The starting design is a 114-residue nanobody modelled against a Planctomycetia protein annotated as bacterial self-protective colicin-like immunity, possibly a single domain of it. Every structure and outcome here is a computed prediction, and none comes from an experiment.

Target sequence: MSQRLLKFAEDFLQRKTPVEDFVDAYADAWRTERDNNEILEDDPITSEKLSTFFCLVDLYKPDEDREDYEVDEAELRLRMQRVFDGELDEPNNR

Starting nanobody: QVQLVETGGGLVQPGGSLRLSCTASGFTFSINPMTWYRQAPGKQRELVAVILPSGIPINYTDSVRGRFTISRDNTKNMVYLQMNSLKPEDTAVYYCNVLAGPSWGQGTQVTVSS

A model of the two together, with the target as the first chain:
């Protein structure tokens, strides 16, 4: 099941999905897997990646008056790509 | 239903330290990312820190980086905020929450004053 979420994130990173079609859909799918206890079936590394993506999409704000902790599409993609490649997202990475 | 109880606030001098605690219930705590927010008078609520279910912090607002540390204890359903080198600008009501959660606790007041 979580391979679906990982593939969904990969498709977004490969620009197969526009950001506005991804962020809410990813967050909803992640919550559904949580509520169905499917997150507990993932290995710890995959579960951490998927939870990190959930946190990052929640920080997405396209508006230019966003707060310093919020991210635009470019930053979202950059941080998600690092996490997808096996790097943990570090606090306040710039 | 989700319940969040923040404690540990108080009056402290600049340069001092406080440790905030949050007791959470009404949801599966151990699989949810958790956050600390703060709201100063006349300002919007702002994010302070985010912590993954694994206990790894993934974000801090710039003004607290290096001074505040978010942590959690999944066996006790608790989130903490260790606040060091406090400044008057840190004066606010502090809230914990599950990420993007709709429910809020009462918060805990932190006042940093000479």
């Amino acid at each position: 099941m979580s391979q679906r979420l990982l593939k969904f994130a990969e498709d977004f990173l490969q620009r197969k999905t526009p950001v506005e079609d991804f962020v809410d859909a990813y967050a909803d799918a992640w919550r559904t897997e949580r509520d169905n206890n499917e997150i507990l079936e993932d290995d710890p590394i995959t579960s951490e990646k998927l939870s990190t993506f959930f946190c990052l999409v929640d920080l997405y704000k396209p508006d230019e008056d966003r707060e310093d902790y919020e991210v635009d599409e470019a930053e979202l993609r950059l941080r998600m790509q690092r996490v997808f490649d096996g790097e943990l997202d570090e606090p306040n990475n710039r | 239903q989700v319940q969040l109880v923040e404690t540990g606030g108080g009056l402290v001098q600049p340069g001092g330290s406080l440790r905030l605690s949050c007791t959470a219930s009404g949801f599966t705590f151990s699989i949810n990312p958790m956050t600390w927010y703060r709201q100063a008078p006349g300002k919007q609520r702002e994010l302070v820190a985010v912590i993954l279910p694994s206990g790894i912090p993934i974000n801090y607002t710039d003004s607290v980086r290096g001074r505040f540390t978010i942590s959690r204890d999944n066996t006790k359903n608790m989130v903490y905020l260790q606040m060091n080198s406090l400044k008057p600008e840190d004066t606010a009501v502090y809230y914990c929450n599950v990420l993007a959660g709709p429910s809020w606790g009462q918060g805990t007041q932190v006042t940093v004053s000479s």

Numbering runs sequentially along each chain and follows no antibody scheme. All mutations are in the nanobody.

At the start, CDR1 lies against the target's Trp30, Arg34, Leu40 and Cys55. CDR2 covers a helical stretch from the target's Glu48 to Cys55 and reaches its Arg79, while Leu99 in CDR3 rests on the target's Phe54, Cys55 and Asp58. The framework meets target loops around Asp68, Tyr69 and Pro91.

What happens in step 1, when Ile58 to Leu is combined with Gly101 to Tyr?

Result: The calculation favors the pair, and it becomes the running best. Leu58 keeps isoleucine's contact with the target's Cys55 and backbone hydrogen bond to Arg79, and also reaches Asp89. Gly101 had no steady partner, whereas Tyr101 lies against the target's Arg34 and hydrogen-bonds to Asp35. Either mutation could be responsible.

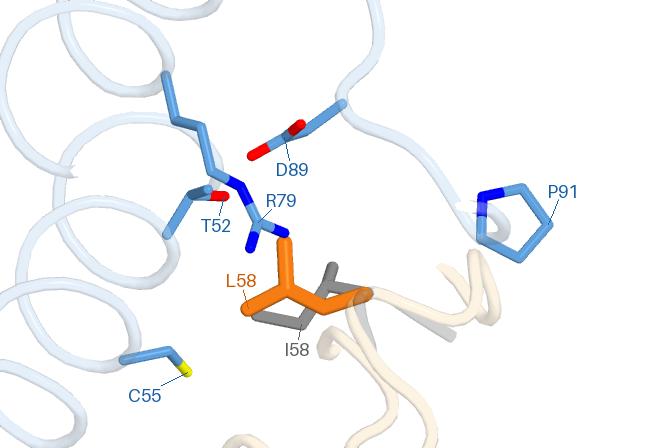
Ile58 to Leu near the target's Cys55, Arg79 and Asp89, with the old side chain gray, the new one orange and target residues blue. Throughout, dashed lines are the polar contacts of just the one model drawn; a bond that most other predictions lack is treated as absent in the text.

How does Val50 to Tyr, in CDR2, fare in step 2?

Result: The calculation rates it about the same, so it is not kept. Valine only grazes the target's Cys55, while tyrosine covers Cys55 and Leu59 and hydrogen-bonds to Asp58. However, the nanobody's Leu99 loses the target's Cys55 and its Leu58 loses Asp89, which may offset the gain.

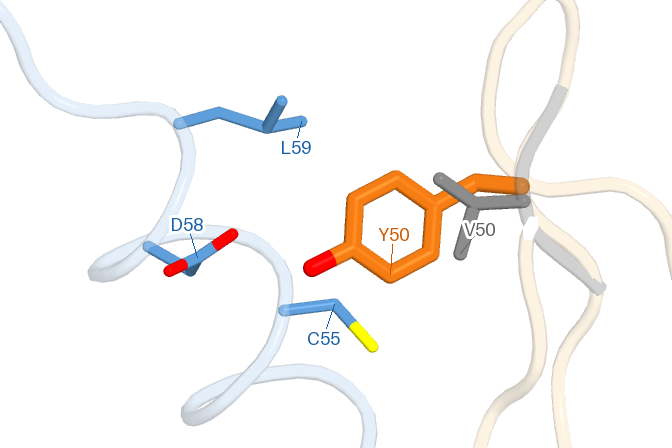
Val50 to Tyr beside the target's Cys55, Asp58 and Leu59.

What does Leu99 to Pro do in step 3?

Result: Proline is favored and carried forward. Leucine's backbone bond to the target's Arg34 and its packing against Phe54, Cys55 and Asp58 give way to glancing contacts. Elsewhere, Val50 settles against the target's Cys55, Asn59 bonds to its Arg79, and Ala100 meets its Trp30. Proline restricts the backbone, so it may help by shaping CDR3 and making room for neighbors.

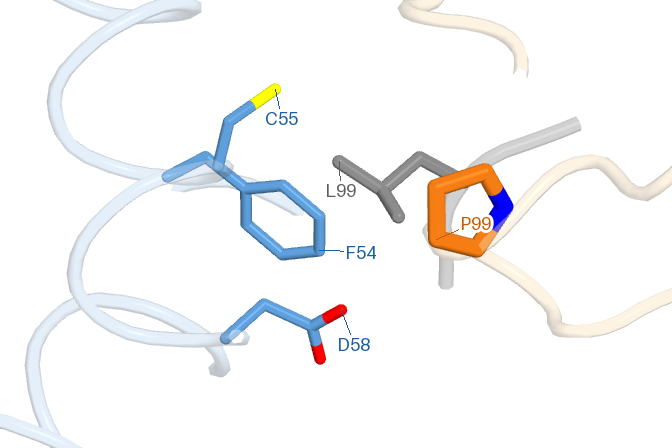
Leu99 to Pro near the target's Phe54, Cys55 and Asp58.

Step 4 makes Leu52 to Ile, Leu58 to Asp and Pro99 to Ala. What follows?

Result: The calculation strongly disfavors the set, and it is dropped. Previously, Leu52 lay against the target's Glu48 and Thr52, and Leu58 against its Cys55 and Asp89. The variant cannot be placed reliably, so its contacts are unknown. A new negative charge near the target's Asp89 is one possible cause.

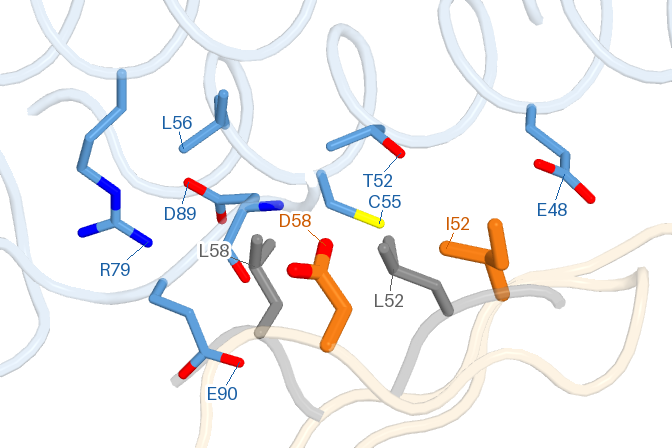
Leu58 to Asp and Leu52 to Ile, with the target's Glu48, Thr52, Cys55 and Asp89.

What is the effect of Ala100 to Gly, in CDR3, in step 5?

Result: Glycine is disfavored, and alanine stays. Ala100 nestles against the target's Trp30 and Phe54 while its backbone bonds to Arg31 and Arg34. Glycine retains only the Arg34 bond. The methyl group probably fills a small aromatic niche and steadies the loop.

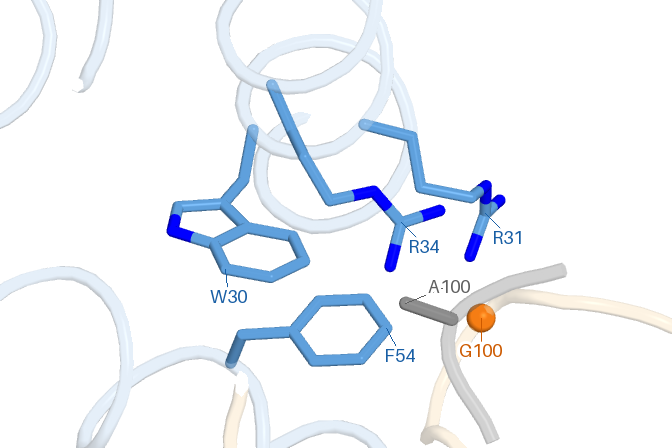
Ala100 to Gly among the target's Trp30, Arg31, Arg34 and Phe54.

In step 6, how does Ser54 to Asn compare?

Result: The calculation has no real preference, and serine remains. Serine already hydrogen-bonds to the target's Glu48. Asparagine does too, adding a backbone bond and some packing, but the extra contact brings no evident benefit.

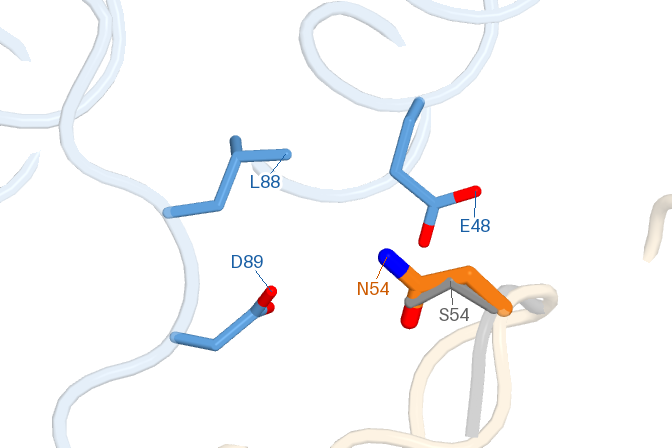
Ser54 to Asn near the target's Glu48, Leu88 and Asp89.

What comes of Tyr101 to Trp in step 7?

Result: This mutation is disfavored and set aside. Both rings lie against the target's Arg34, but with tryptophan, neighboring Ala100 loses its contact with the target's Trp30 and its bond to Arg31. The bulkier ring may nudge CDR3 out of place.

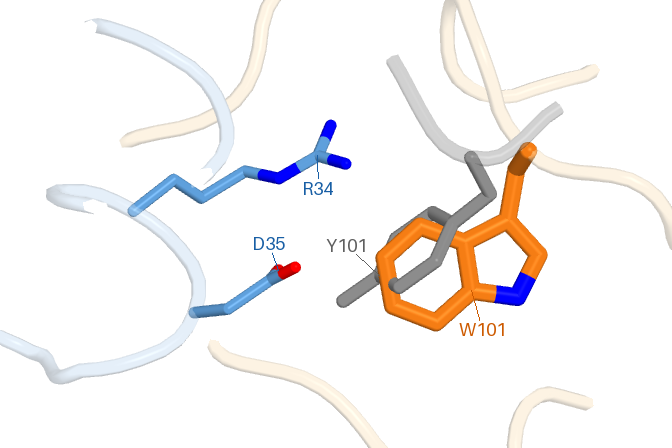
Tyr101 to Trp beside the target's Arg34 and Asp35.

Step 8 tries Ser54 to Ala. How is it judged?

Result: It is neither favored nor disfavored, and is not adopted. Alanine lacks serine's hydroxyl, yet it touches the target's Glu48 and bonds to it through the backbone. The side-chain hydrogen bond appears dispensable.

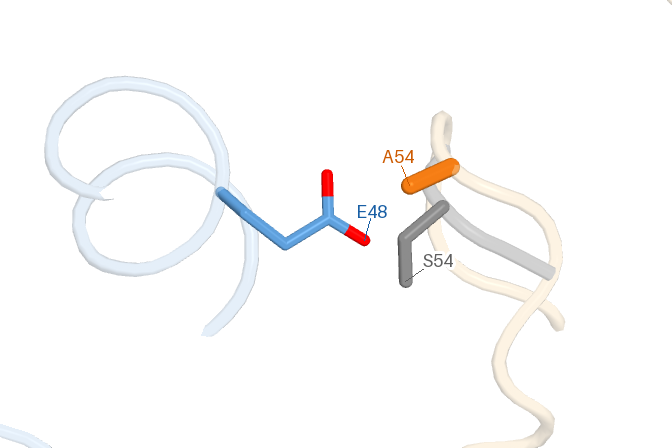
Ser54 to Ala next to the target's Glu48.

What does Val50 to Tyr do in step 9, on the design carrying Pro99?

Result: The calculation strongly favors it, making this the running best. As in step 2, tyrosine extends valine's contact with the target's Cys55 to Leu59 and hydrogen-bonds to Asp58. This time nothing is lost elsewhere, and Leu52 also reaches the target's Cys55. The two backgrounds differ only at position 99, suggesting that Leu99 competed with tyrosine for this patch. A neutral mutation can be worth retesting after its surroundings change.

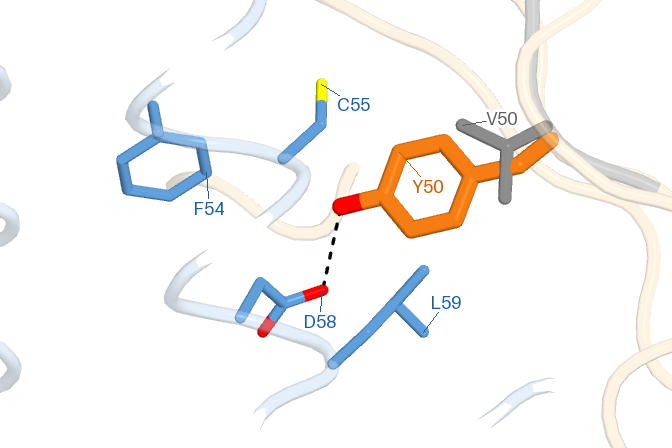
Val50 to Tyr with the target's Phe54, Cys55, Asp58 and Leu59.

Where does Asn59 to Ser, in CDR2, leave the design in step 10?

Result: It comes out about level, and asparagine is retained. Asn59 touches the target's Leu59 and hydrogen-bonds to Arg79 and the Tyr69 backbone, while serine merely brushes Tyr69. The contacts do not explain why this loss costs so little.

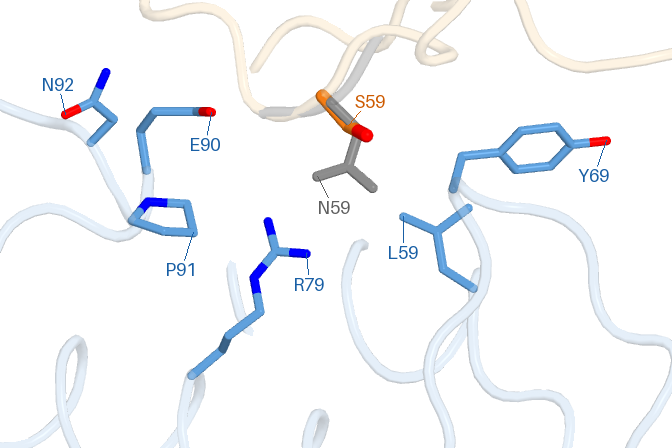
Asn59 to Ser near the target's Leu59, Tyr69 and Arg79.

How does the calculation treat Tyr101 to His in step 11?

Result: It disfavors histidine, so tyrosine stays. The smaller ring hardly reaches the target's Arg34, and framework Glu46 loses contact with the target's Tyr69. Together with step 7, this suggests tyrosine is well sized to lie along the arginine without disturbing the loop.

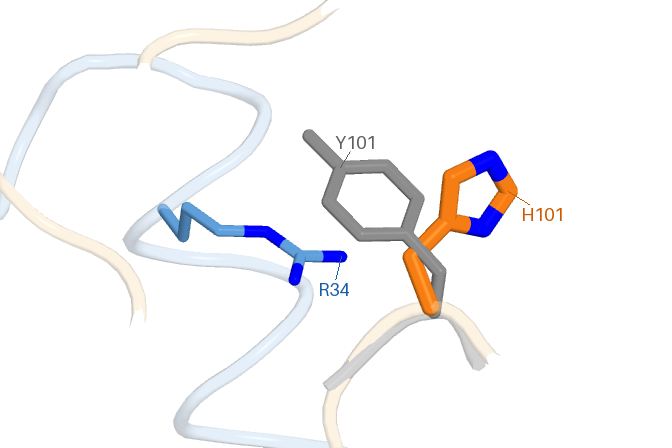
Tyr101 to His beside the target's Arg34.

Step 12 pairs Tyr50 to Arg with Asn59 to Asp. What is the outcome?

Result: The pair is heavily disfavored and discarded. Arg50 forms a salt bridge with the target's Asp58, and Asp59 forms one with its Arg79. But position 59 gives up the target's Leu59 and Tyr69, and hydrogen bonds disappear from Asn32 to the target's Arg34 and from Leu58 to its Arg79. Pairing charges evidently does not compensate, perhaps because they must shed water first.

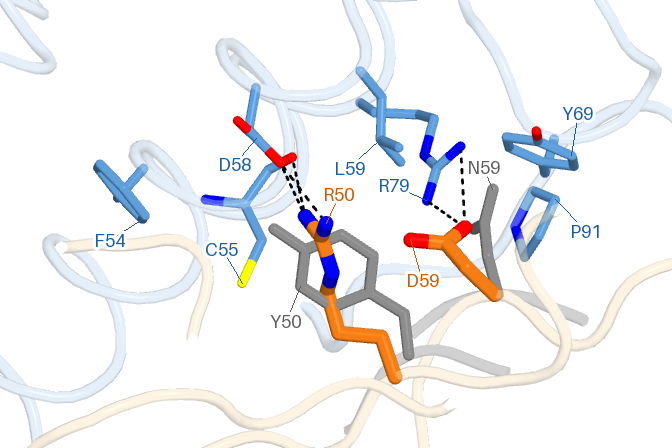
Tyr50 to Arg and Asn59 to Asp, with the target's Cys55, Asp58, Leu59 and Arg79.

What about Ile31 to Ser, Tyr50 to Val and Leu58 to Ser in step 13?

Result: Strongly disfavored by the calculation, the trio is left behind. In CDR1, Ser31 loses isoleucine's packing against the target's Arg34 and Ile39. Val50 no longer reaches the target's Asp58 or Leu59, and Ser58 exchanges the target's Cys55 and Arg79 for a hydrogen bond to Asp89. Undoing step 9 probably contributes, but all three shrink the nonpolar surface.

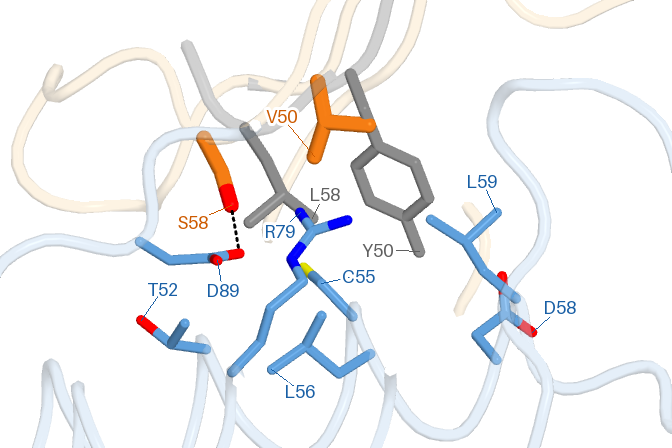
Leu58 to Ser and Tyr50 to Val, with the target's Cys55, Asp58, Leu59 and Asp89.

How do Ile31 to Leu, Ser54 to His and Pro99 to Leu fare in step 14?

Result: They are disfavored by a wide margin, and none is kept. Position 31 shifts from the target's Arg34 and Ile39 to Leu40, and His54 touches the target's Glu48 without serine's hydrogen bond. Leu99 returns to the target's Phe54, Cys55 and Asp58, while Ala100 loses its bond to the target's Arg34. This fits crowding between Leu99 and Tyr50, though it does not isolate that cause.

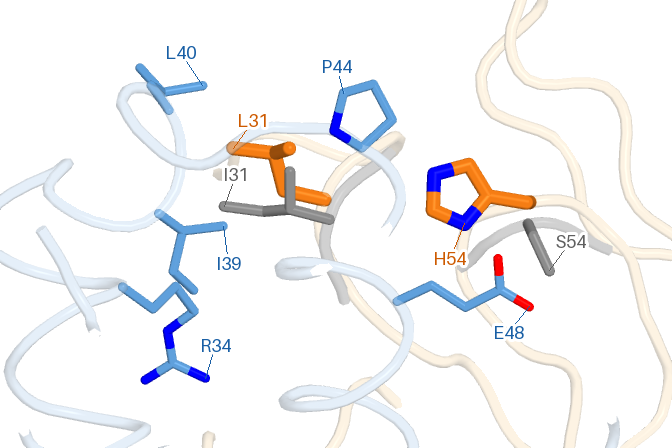
Ile31 to Leu and Ser54 to His, with the target's Arg34, Ile39, Leu40 and Glu48.

In step 15, what does Ile31 to Val do?

Result: The calculation sees little difference, and isoleucine remains. Valine keeps the target's Ile39 and trades Arg34 for Leu40. Either branched, nonpolar side chain seems to suit this patch.

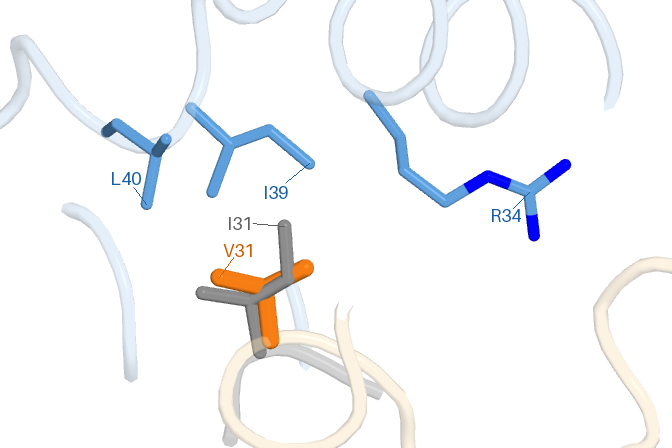
Ile31 to Val near the target's Arg34, Ile39 and Leu40.

What happens with Tyr50 to Arg alone in step 16?

Result: Arginine is strongly disfavored, and Tyr50 stays. It contacts the target's Cys55 and forms a salt bridge with Asp58, but loses Leu59. The nanobody's Leu58 and Asn59 also lose their bonds to the target's Arg79. This mutation could by itself account for step 12, probably because a flexible, charged chain fits here less well than a ring.

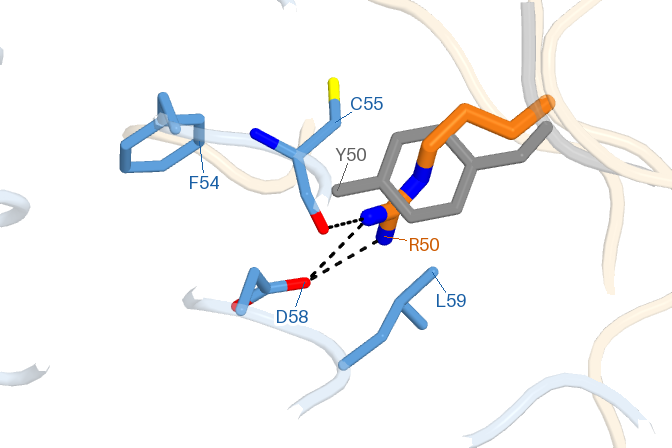
Tyr50 to Arg with the target's Phe54, Cys55, Asp58 and Leu59.

Step 17 brings Leu52 to Arg, Ser54 to Thr and Ile56 to Arg. How does it turn out?

Result: The combination is favored and becomes the running best. Leu52 lay against the target's Glu48, Thr52 and Cys55. Arg52 instead hydrogen-bonds to the target's Thr52 and Asp89 backbone and forms a salt bridge with Asp89, despite the like charge of Arg79 nearby. Thr54 keeps the bond to the target's Glu48, and Arg56 only skims its Glu48, Leu88 and Glu90. Positive charge plausibly suits this acidic edge, though no one mutation can be credited.

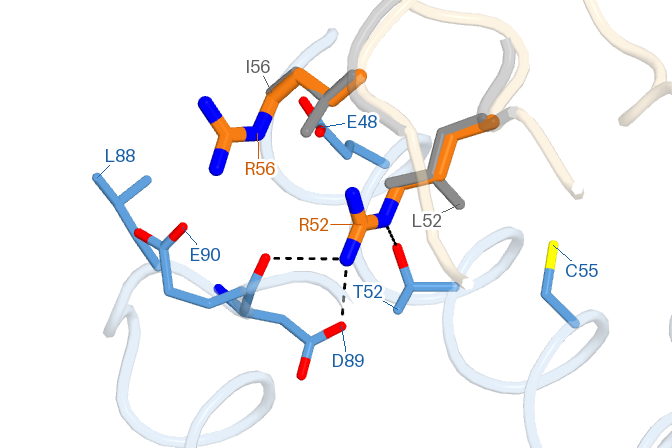
Leu52 to Arg and Ile56 to Arg, with the target's Glu48, Thr52, Asp89 and Glu90.

What follows from Tyr50 to Asn with Pro57 to Ser in step 18?

Result: The calculation disfavors the pair, which is dropped. Asn50 only brushes the target's Cys55 and Leu59 and lacks the bond to Asp58. Position 57 has little contact either way. Arg56 takes over the salt bridge to the target's Asp89 from Arg52. Losing the tyrosine ring is the likeliest cost.

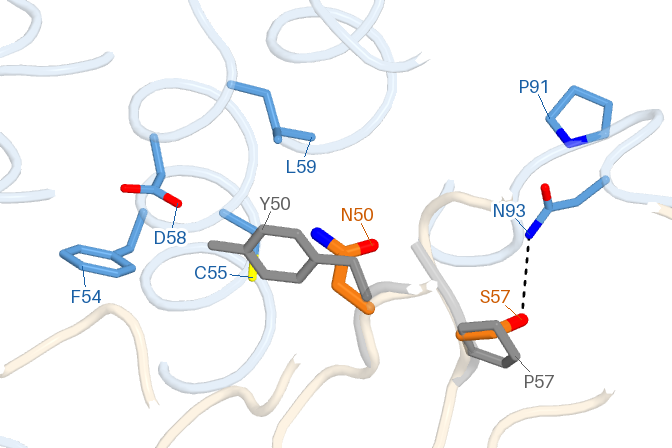
Tyr50 to Asn and Pro57 to Ser, with the target's Cys55, Asp58, Pro91 and Asn93.

How do Tyr50 to Lys, Arg56 to His and Tyr101 to Arg compare in step 19?

Result: This set is strongly disfavored, and the running best stands. Lys50 keeps the target's Cys55 and Leu59 and forms a salt bridge with Asp58, while His56 remains peripheral. Arg101 makes scant contact with the target's Arg34, which may repel it. Removing both tyrosines is probably costly, although the effects cannot be separated.

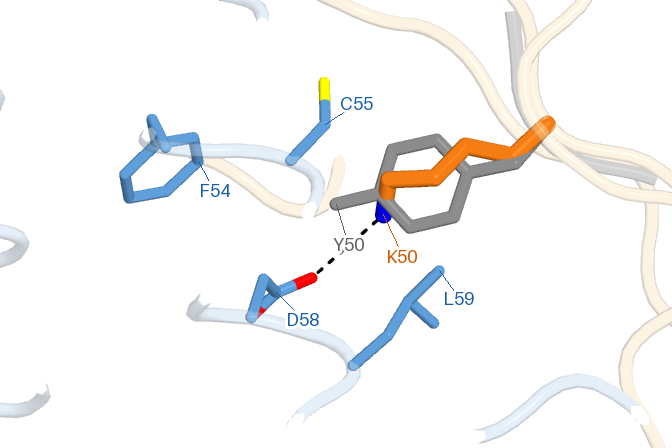
Tyr50 to Lys with the target's Phe54, Cys55, Asp58 and Leu59.

The best design overall is that of step 17, which the calculation strongly favors over the start and models with a confident interface. It carries Val50 to Tyr, Leu52 to Arg, Ser54 to Thr, Ile56 to Arg, Ile58 to Leu, Leu99 to Pro and Gly101 to Tyr.

Final nanobody: QVQLVETGGGLVQPGGSLRLSCTASGFTFSINPMTWYRQAPGKQRELVAYIRPTGRPLNYTDSVRGRFTISRDNTKNMVYLQMNSLKPEDTAVYYCNVPAYPSWGQGTQVTVSS

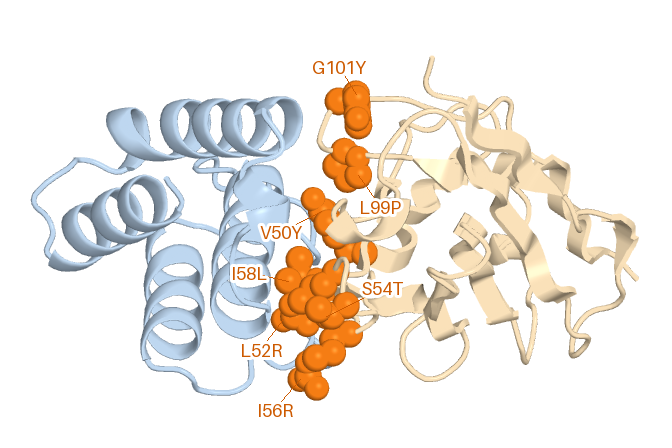
The whole final complex, with the target pale blue, the nanobody pale orange and side chains that differ from the start as orange spheres.

For this target, the predictions favor tyrosine at nanobody position 50, covering the target's Cys55 and Leu59 and bonding to Asp58, with proline at 99 and nonpolar Leu58 alongside. In CDR3 they favor Ala100 against the target's Trp30 and Phe54, and Tyr101 along its Arg34. Arginines at 52 and 56 are favored, as a set with Thr54, toward the acidic edge around the target's Asp89. The framework retains its contacts with the target's Asp68 and Tyr69. There is latitude for isoleucine or valine at 31, small or modest polar side chains at 54, and asparagine or serine at 59.

The predictions argue against glycine at 100, tryptophan or histidine at 101, and arginine at 50, even with its salt bridge. Less certainly, because they appear only in combinations, they discourage lysine or asparagine at 50, aspartate or serine at 58, and leucine at 99 once Tyr50 is present.